# Stepwise redesign of a nanobody against an M67 family peptidase

The target was an M67 family peptidase from the Terrabacteria group, possibly a single domain of it: MLAGGSDSLVIERIHLNDMVAHADAEYPNECCGLLSGSGLVAKRIHRMTNTEASPVLYVMDPREQIRVFDDIDQQGEDLIAIYHSHTHTEAYPSPTDVRLAYYPDSIYLIVSLSDRAAPVARAFRIVDSVISEVPVEVR

The starting binder was a nanobody of 116 residues: QVQLVESGGGLVQPRGSLRLSCAASGFISNILAMSWYRQAPGKEREMVSTIIFKPVFTNYSDSVKGRFTISRDNAKNTVYLHMNSLKPEDTAVYYCNAYARTGEPWGQGTQVTVSS

The predicted pose of the binder on its target:
């Protein structure tokens, strides 16, 4: 159950490094992807294609989504988070992110490259346009 | 292997509503997602909305977000497209597509015409 602020999204250092590498590789466009695992503990990262090729918007390829969701299910895992990058702004949901948060049950993890030498990752729930932060624990 | 039959198209006035249905039969246990696409005269076929079955996940094109809703009736193996606030530019043949482990079948399409 994803109750309160005491529950952290748990990721490994290799997941964080992979998301940062993905964001850096797609710069100056936004990247996007998925984290899967069990409960709030991420086990795998899935880089996805941003079909918009845009520095301010991301849209995941639906066929990739279907294939990756099937893989997640076949491995006995659950979708935990959707991640994307911000190329110029802080790691906080933009008004566009809030408007396009189609999946209220998902954690949204944002990697900011506004300072490319010091990337920042923060995680949130976005429900009915209300943003609440989810602590990120890196192991 | 999977057969898809669309229904519910027709002629409608601007700002009106329609509900399209796509009934799936055959090897339906292999279906992972179902989509609605549309093709207007002289244009390429474009995605309108997708529903992924597990986890339940819905996507919409920007042009229809807030106006169209995709839903699924598991018991009838049927996916619906609830189309509200229709505009003349929504005029197109609407196609149902399934993403299955064994292929991606298409329906024959159903015409939606929004009077200008």
């Amino acid at each position: 159950m994803l109750a309160g602020g005491s529950d952290s999204l748990v990721i490994e250092r290799i997941h964080l490094n992979d998301m940062v590498a993905h964001a850096d590789a797609e710069y100056p466009n936004e990247c996007c992807g998925l984290l899967s695992g069990s409960g709030l503990v991420a086990k795998r990262i899935h880089r996805m294609t941003n079909t918009e090729a845009s520095p301010v918007l991301y849209v995941m390829d639906p066929r990739e989504q279907i294939r990756v969701f099937d893989d997640i299910d076949q491995q006995g895992e659950d979708l935990i988070a959707i991640y994307h990058s911000h190329t110029h702004t802080e790691a906080y949901p933009s008004p566009t992110d809030v408007r396009l948060a189609y999946y209220p049950d998902s954690i949204y993890l944002i990697v900011s490259l506004s300072d490319r030498a010091a990337p920042v990752a923060r995680a949130f729930r976005i429900v009915d346009s209300v943003i609440s932060e989810v602590p990120v624990e890196v192991r | 292997q999977v057969q898809l039959v669309e229904s519910g198209g027709g002629l409608v006035q601007p700002r009106g509503s329609l509900r399209l249905s796509c009934a799936a039969s055959g090897f339906i246990s292999n279906i992972l997602a179902m989509s609605w696409y549309r093709q207007a005269p002289g244009k390429e076929r474009e995605m309108v909305s997708t529903i992924i079955f597990k986890p339940v996940f819905t996507n919409y094109s920007d042009s229809v977000k807030g106006r169209f809703t995709i839903s699924r009736d598991n018991a009838k193996n049927t996916v619906y497209l609830h189309m509200n606030s229709l505009k003349p530019e929504d005029t197109a043949v609407y196609y149902c597509n399934a993403y299955a482990r064994t292929g991606e079948p298409w329906g024959q399409g159903t015409q939606v015409t929004v009077s200008s």

Residues are numbered sequentially along each chain, not by an antibody scheme. All structures and outcomes here came from computer prediction, and none was measured in an assay.

The site centred on a helical face of the target, where hydrophobic Ile66 and Phe69 lay among polar Gln65 and charged Arg63, Asp70 and Asp73, with Tyr103 on a nearby loop. The binder's Leu32, Ala33, Ile52 and Tyr99 gathered around Ile66, and its Ile52, Pro55 and Phe57 around Phe69. Its Lys54, Arg101 and Glu104 formed salt bridges with the target's Asp73, Asp70 and Arg63, respectively.

Each candidate carried two replacements in the binder and was compared with the template, the best design up to that point.

1. It seemed from the prediction that the Pro55→Thr/Phe57→Ser candidate bound far less strongly than the starting template. In CDR2, Pro55 had rested against the target's Phe69 and Leu79, while Phe57 reached its Gln65, Phe69, Ile82 and Tyr103. Two small hydroxyl side chains may have covered this largely hydrophobic patch poorly, but the candidate could not be placed reliably enough to tell.

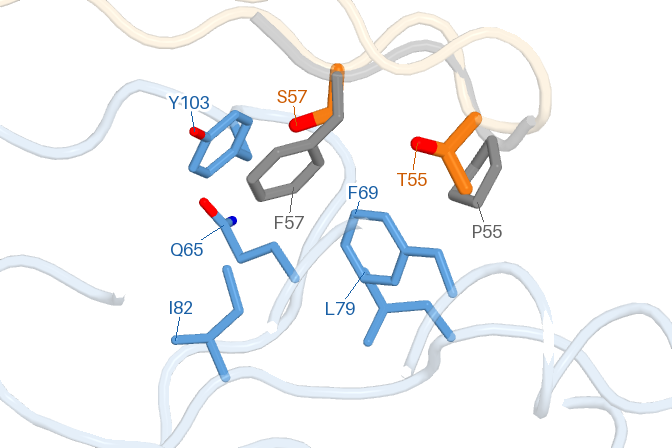
Pro55→Thr/Phe57→Ser on the template's pose near target Phe69, Leu79 and Tyr103, with old side chains gray, new ones orange and target residues blue. Dashes in these pictures mark polar contacts in a single prediction; the description keeps to bonds found in a majority of the models.

2. The Ala33→Ile/Thr58→Phe candidate showed greatly reduced predicted binding, with no dependable pose. Ala33 in CDR1 already touched the target's Ile66, so a branched side chain may have crowded it. Thr58 had hydrogen-bonded to the target's Tyr103 through its backbone, which says little about how phenylalanine would fit.

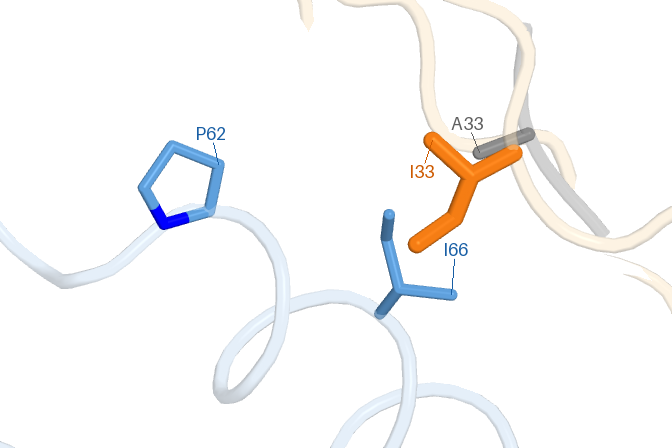
Ala33→Ile on the template's pose, with target Pro62 and Ile66.

3. Introduced into CDR2, Lys54→His/Asn59→Ser was a major setback for predicted binding, and the model settled on no clear complex. Lys54 had paired with the target's Asp73, and Asn59 had hydrogen-bonded to its Gln65. Histidine is shorter than lysine and mostly uncharged, and serine is shorter than asparagine, so both links may have been lost.

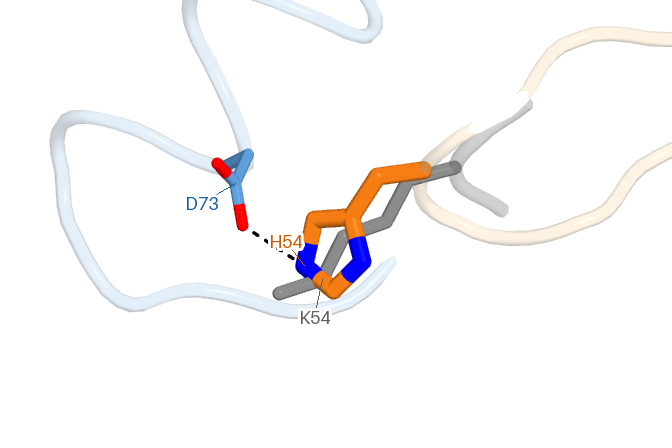
Lys54→His beside target Asp73.

4. For Ser35→Thr/Phe57→Gly, the predicted consequence was a gain, and this candidate became the template. Position 35 in CDR1 made no lasting contact before or after. Gly57 gave up the ring's broad contacts and only grazed the target's Tyr102 and Tyr103. The binder's Ile52 and Asn59 left the target's Gln65 and met its Tyr103 and Tyr102, respectively. Removing the ring may have let CDR2 settle against the tyrosine loop, though Thr35 could also have contributed.

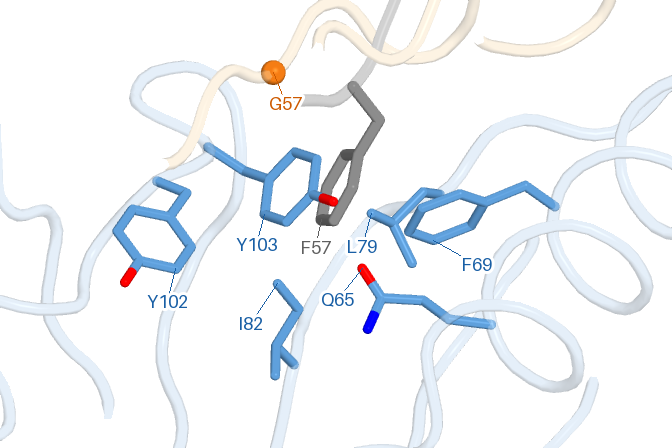
Phe57→Gly with target Gln65, Phe69, Tyr102 and Tyr103.

5. With Lys54→Leu/Tyr99→Leu, computed binding worsened sharply. The binder took a different pose, in which Leu54 lay against the target's Gln65, Ile82 and Tyr103 instead of Asp73. Leu99 in CDR3 kept the tyrosine's contacts with the target's Arg63 and Ile66 and added Pro62. The new hydrophobic contacts apparently did not make up for a salt bridge that may have oriented the binder.

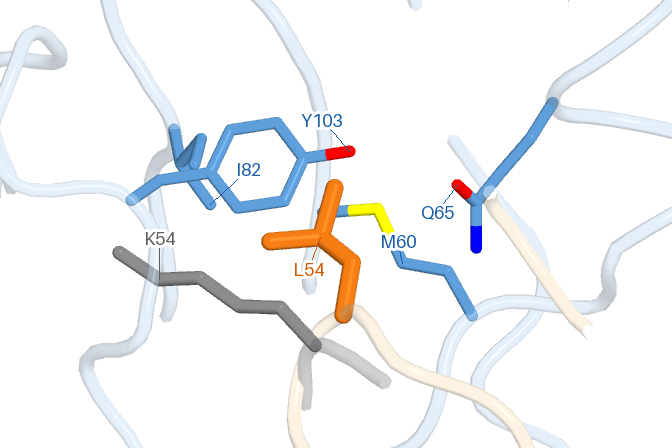
Lys54→Leu with target Gln65, Ile82 and Tyr103, the old binder laid onto the new pose.

6. The Ala33→Gly/Tyr99→Val candidate was predicted to bind far more strongly and became the template. Gly33 only brushed the target's Ile66, while Val99 retained Arg63 and Ile66 and also reached Arg67. The pose shifted: the binder's Leu32 and Ile52 left Ile66, Ile52 also left the target's Tyr103, and Thr35, Met47 and Thr50 closed around the target's Pro62. Two smaller side chains plausibly let the helix sit more snugly against the nanobody.

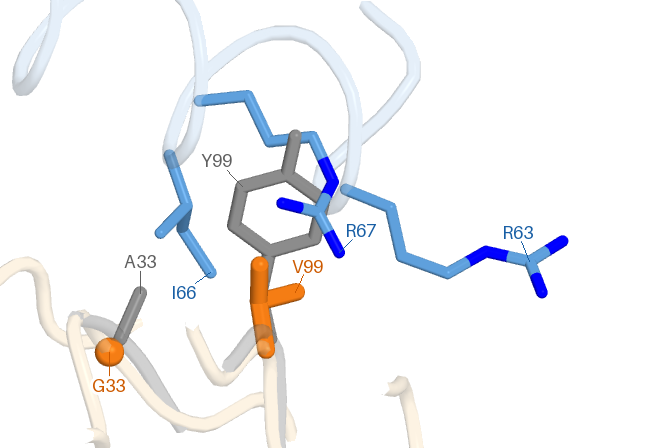
Ala33→Gly/Tyr99→Val with target Arg63, Ile66 and Arg67, the old binder laid onto the new pose.

7. The Gly57→Lys/Glu104→Asn candidate showed much weaker modelled binding and no trustworthy pose. Glu104 in CDR3 had been bridging the target's Arg63 and Arg67, a charge pairing that neutral asparagine cannot provide. Lysine also added a long, charged side chain where glycine had skimmed the target's Tyr103. Either could have caused the loss.

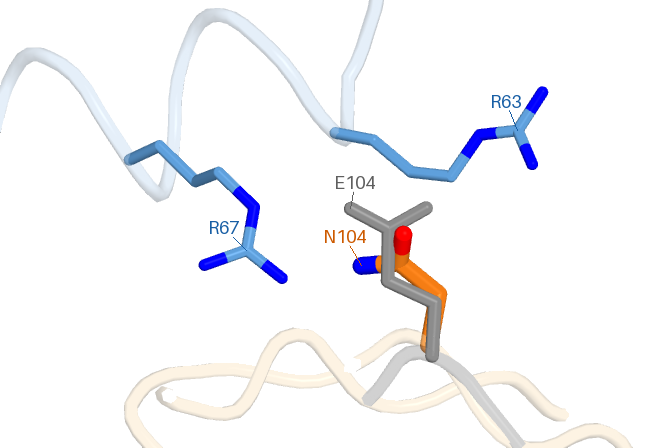
Glu104→Asn on the template's pose, with target Arg63 and Arg67.

8. In this template, Lys54→Ile/Glu104→Asp was a severe predicted setback, leaving the binder's position uncertain. Isoleucine could not form a salt bridge with the target's Asp73. Aspartate kept the negative charge but, being one carbon shorter, may have fallen short of the target's Arg63 and Arg67. The pairing left open whether it would have been tolerated alone.

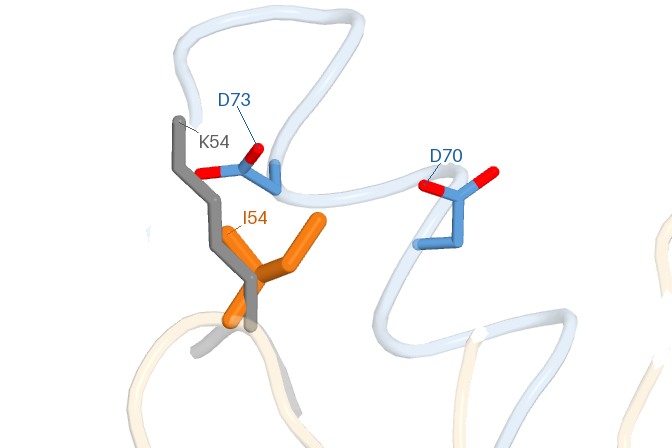
Lys54→Ile on the template's pose, with target Asp70 and Asp73.

9. Ile28→Thr/Gly33→Ala brought a large loss in predicted binding. Position 28 in CDR1 had no consistent target contact in either form. Ala33 pressed on the target's Ile66, the binder's Leu32 and Ile52 returned there, and its Thr35, Met47 and Thr50 all released the target's Pro62. This reversed much of the rearrangement in candidate 6, suggesting that even a methyl group at position 33 obstructed that fit.

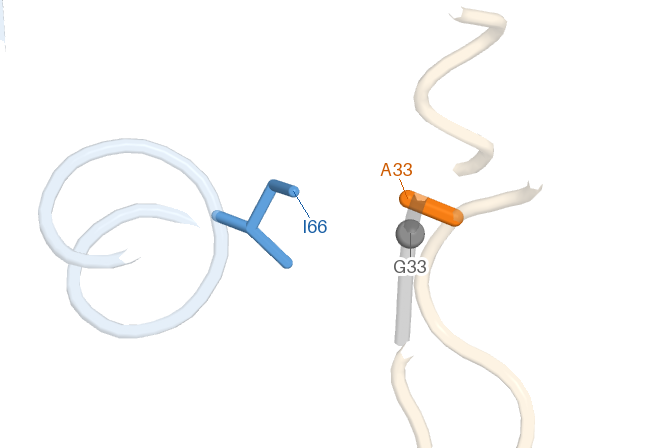
Gly33→Ala beside target Ile66.

10. With Thr50→Ile/Gly57→Tyr, predicted binding worsened. Ile50 in CDR2 added the target's Gln65 to its contacts with Pro62 and Ile66, and Tyr57 lay against the target's Phe69 and Tyr103. However, the binder lost hydrogen bonds from Asn59 to the target's Gln65 and from the Tyr60 backbone to the target's Tyr102, and its Lys65 left the target's Arg99. The added bulk may have pried this edge of the interface open.

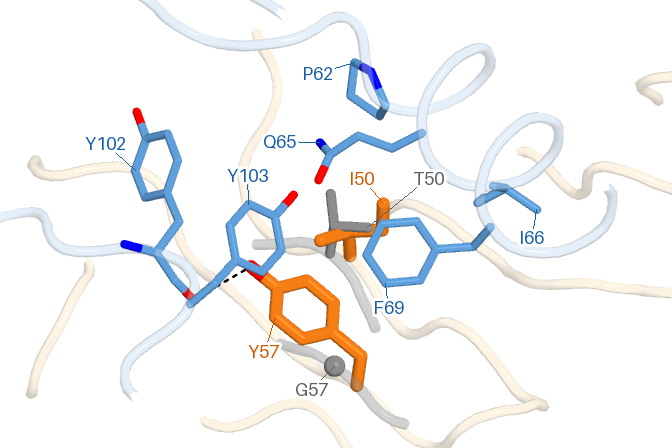
Thr50→Ile/Gly57→Tyr with target Pro62, Gln65, Ile66, Phe69 and Tyr103.

11. It seemed that the Gly57→Phe/Ala100→Val candidate bound less strongly in the model. Val100 in CDR3 preserved a backbone hydrogen bond to the target's Arg67, and the binder's Gly103 gained another. The restored ring met the target's Gln65, Phe69 and Tyr103, but the binder's Asn59 lost its hydrogen bond to Tyr103 and moved against Tyr102. Together with candidates 4 and 10, this suggested that an aromatic ring at position 57 cost more than its contacts returned.

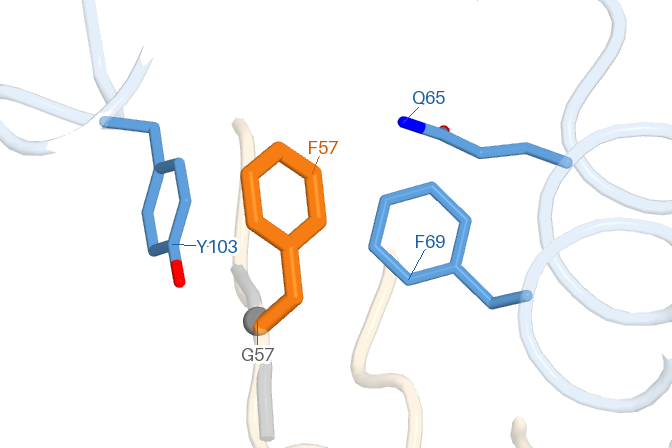
Gly57→Phe with target Gln65, Phe69 and Tyr103.

12. The Leu32→Met/Pro55→Ile candidate showed essentially unchanged predicted binding, so the template was kept. Met32 in CDR1 stayed against the target's Asp70 and also reached Arg67, while Ile55 took over proline's contact with the target's Phe69. Nearby contacts changed modestly, with the binder's Thr50 leaving the target's Pro62. Both positions appeared to accept another nonpolar side chain.

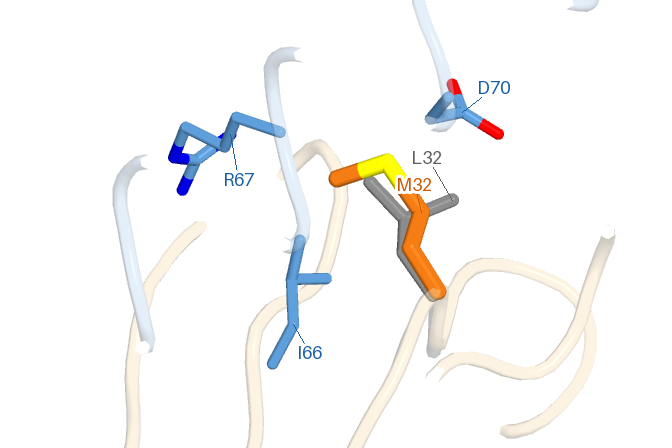
Leu32→Met with target Ile66, Arg67 and Asp70.

13. Introducing Ile52→Pro/Arg101→Phe was a major setback for computed binding, and no convincing complex emerged. Ile52 had lain against the target's Gln65 and Phe69, and proline may have both reduced that packing and distorted the CDR2 backbone. Phenylalanine in CDR3 removed the charge that had paired with the target's Asp70. This candidate could not separate the two effects.

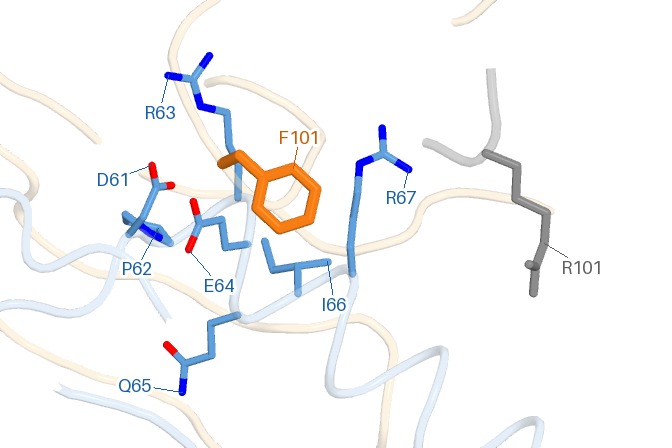
Arg101→Phe on the template's pose, with target residues Asp61 through Arg67.

14. Thr50→Pro/Arg101→His made little predicted difference and was not carried forward. Pro50 kept contact with the target's Pro62 but left Ile66, which the binder's Ile52 picked up. His101 only skimmed the target's Arg67 and Asp70. The salt bridge to Asp70 therefore looked dispensable, at least in this combination, and its loss alone was unlikely to explain candidate 13.

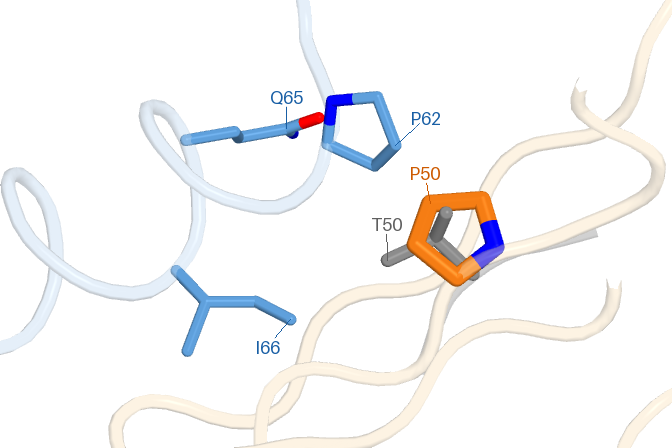
Thr50→Pro with target Pro62, Gln65 and Ile66.

15. With Lys54→Gln/Gly103→Ala, predicted binding fell steeply. The binder adopted another pose, in which Gln54 abandoned the target's Asp73, lay by its Ile82 and Tyr103, and hydrogen-bonded to its Tyr108 and the backbone of Tyr102. Ala103 in CDR3 lost glycine's faint contact with the target's Arg67. As in candidate 5, a neutral residue at position 54 accompanied a changed pose, pointing to the lysine's charge as an anchor.

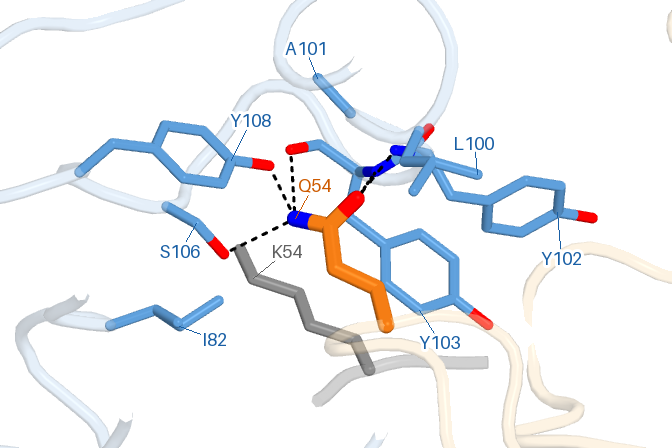
Lys54→Gln with target Ile82, Tyr102, Tyr103 and Tyr108, the old binder laid onto the new pose.

16. The Leu32→His/Asn97→Trp candidate was predicted to bind far less strongly. His32 added a hydrogen bond to the target's Asp70, and Trp97 leaned on the target's Arg63, which asparagine had scarcely reached. Yet the binder's Val99 lost Arg63, its Glu104 lost packing against Arg67, and its Arg101 lost the bridge to Asp70. The large indole may have displaced CDR3, while histidine may have competed for Asp70.

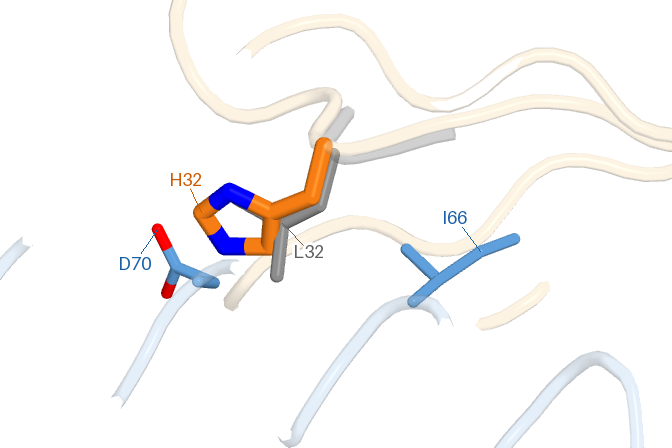
Leu32→His with target Ile66 and Asp70.

17. The Gly57→Leu/Gly103→Asp candidate showed improved predicted binding and became the template. Leu57 nestled against the target's Phe69 and Tyr103, while the binder's Asn59 kept its hydrogen bonds to the target's Gln65 and Tyr103, each of which had been lost in one of the candidates with a ring at 57. The binder's Thr50 did leave the target's Pro62. Asp103, like glycine, only grazed the target's Arg67, although its charge may have complemented that basic patch. Leucine plausibly filled the space without crowding it, but neither replacement was tested alone.

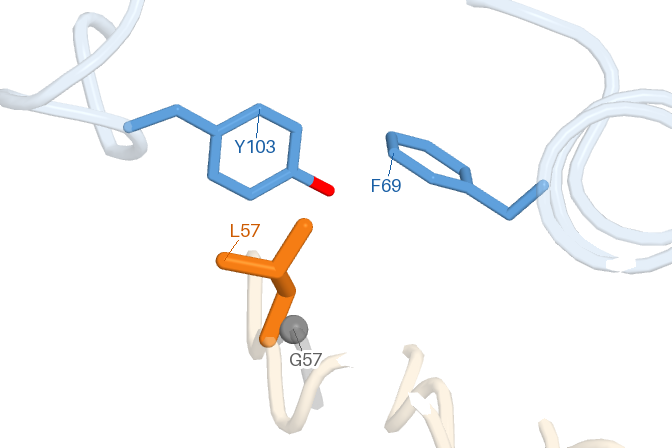
Gly57→Leu with target Phe69 and Tyr103.

Candidate 17 was the best design overall and was predicted to bind far more strongly than the start, with a confidently modelled interface. It carried Ala33→Gly/Ser35→Thr/Phe57→Leu/Tyr99→Val/Gly103→Asp, giving this sequence: QVQLVESGGGLVQPRGSLRLSCAASGFISNILGMTWYRQAPGKEREMVSTIIFKPVLTNYSDSVKGRFTISRDNAKNTVYLHMNSLKPEDTAVYYCNAVARTDEPWGQGTQVTVSS

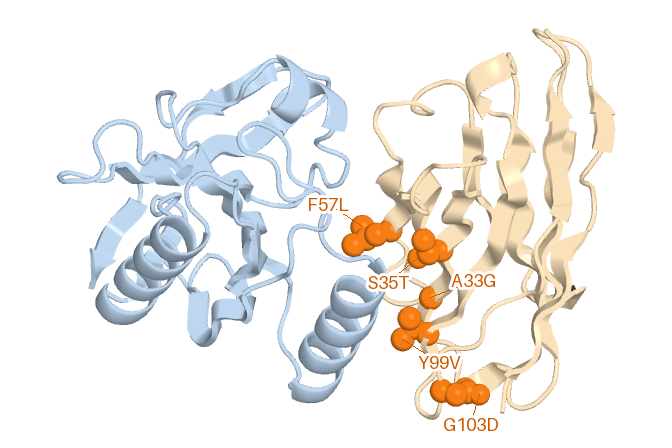
The whole final complex, with the target pale blue, the binder pale orange and side chains that differ from the start as orange spheres.

Because replacements always came in pairs, the preferences at single positions remain inferences. At the centre of the interface, the predictions favored small binder residues: glycine at 33 and valine at 99 beside the target's Ile66, with Thr35 and Met47 against the target's Pro62. Around the target's Phe69 they favored aliphatic packing from Ile52, proline or isoleucine at 55, and leucine at 57. The binder's Asn59 and Tyr60 backbone supplied hydrogen bonds to the target's Gln65, Tyr103 and Tyr102, and its framework Asp62 formed a salt bridge with the target's Arg99.

The predictions also favored keeping two charged anchors on the binder, Lys54 facing the target's Asp73 and Glu104 facing its Arg63 and Arg67, since every candidate that altered either fared far worse. Binder positions 32, 50 and 101 allowed some variation. The features to avoid, by these predictions, were an uncharged residue at 54, any side chain at 33, an aromatic ring at 57, and possibly proline at 52 or tryptophan at 97. New local contacts were a poor bargain when they came with the loss of established ones nearby.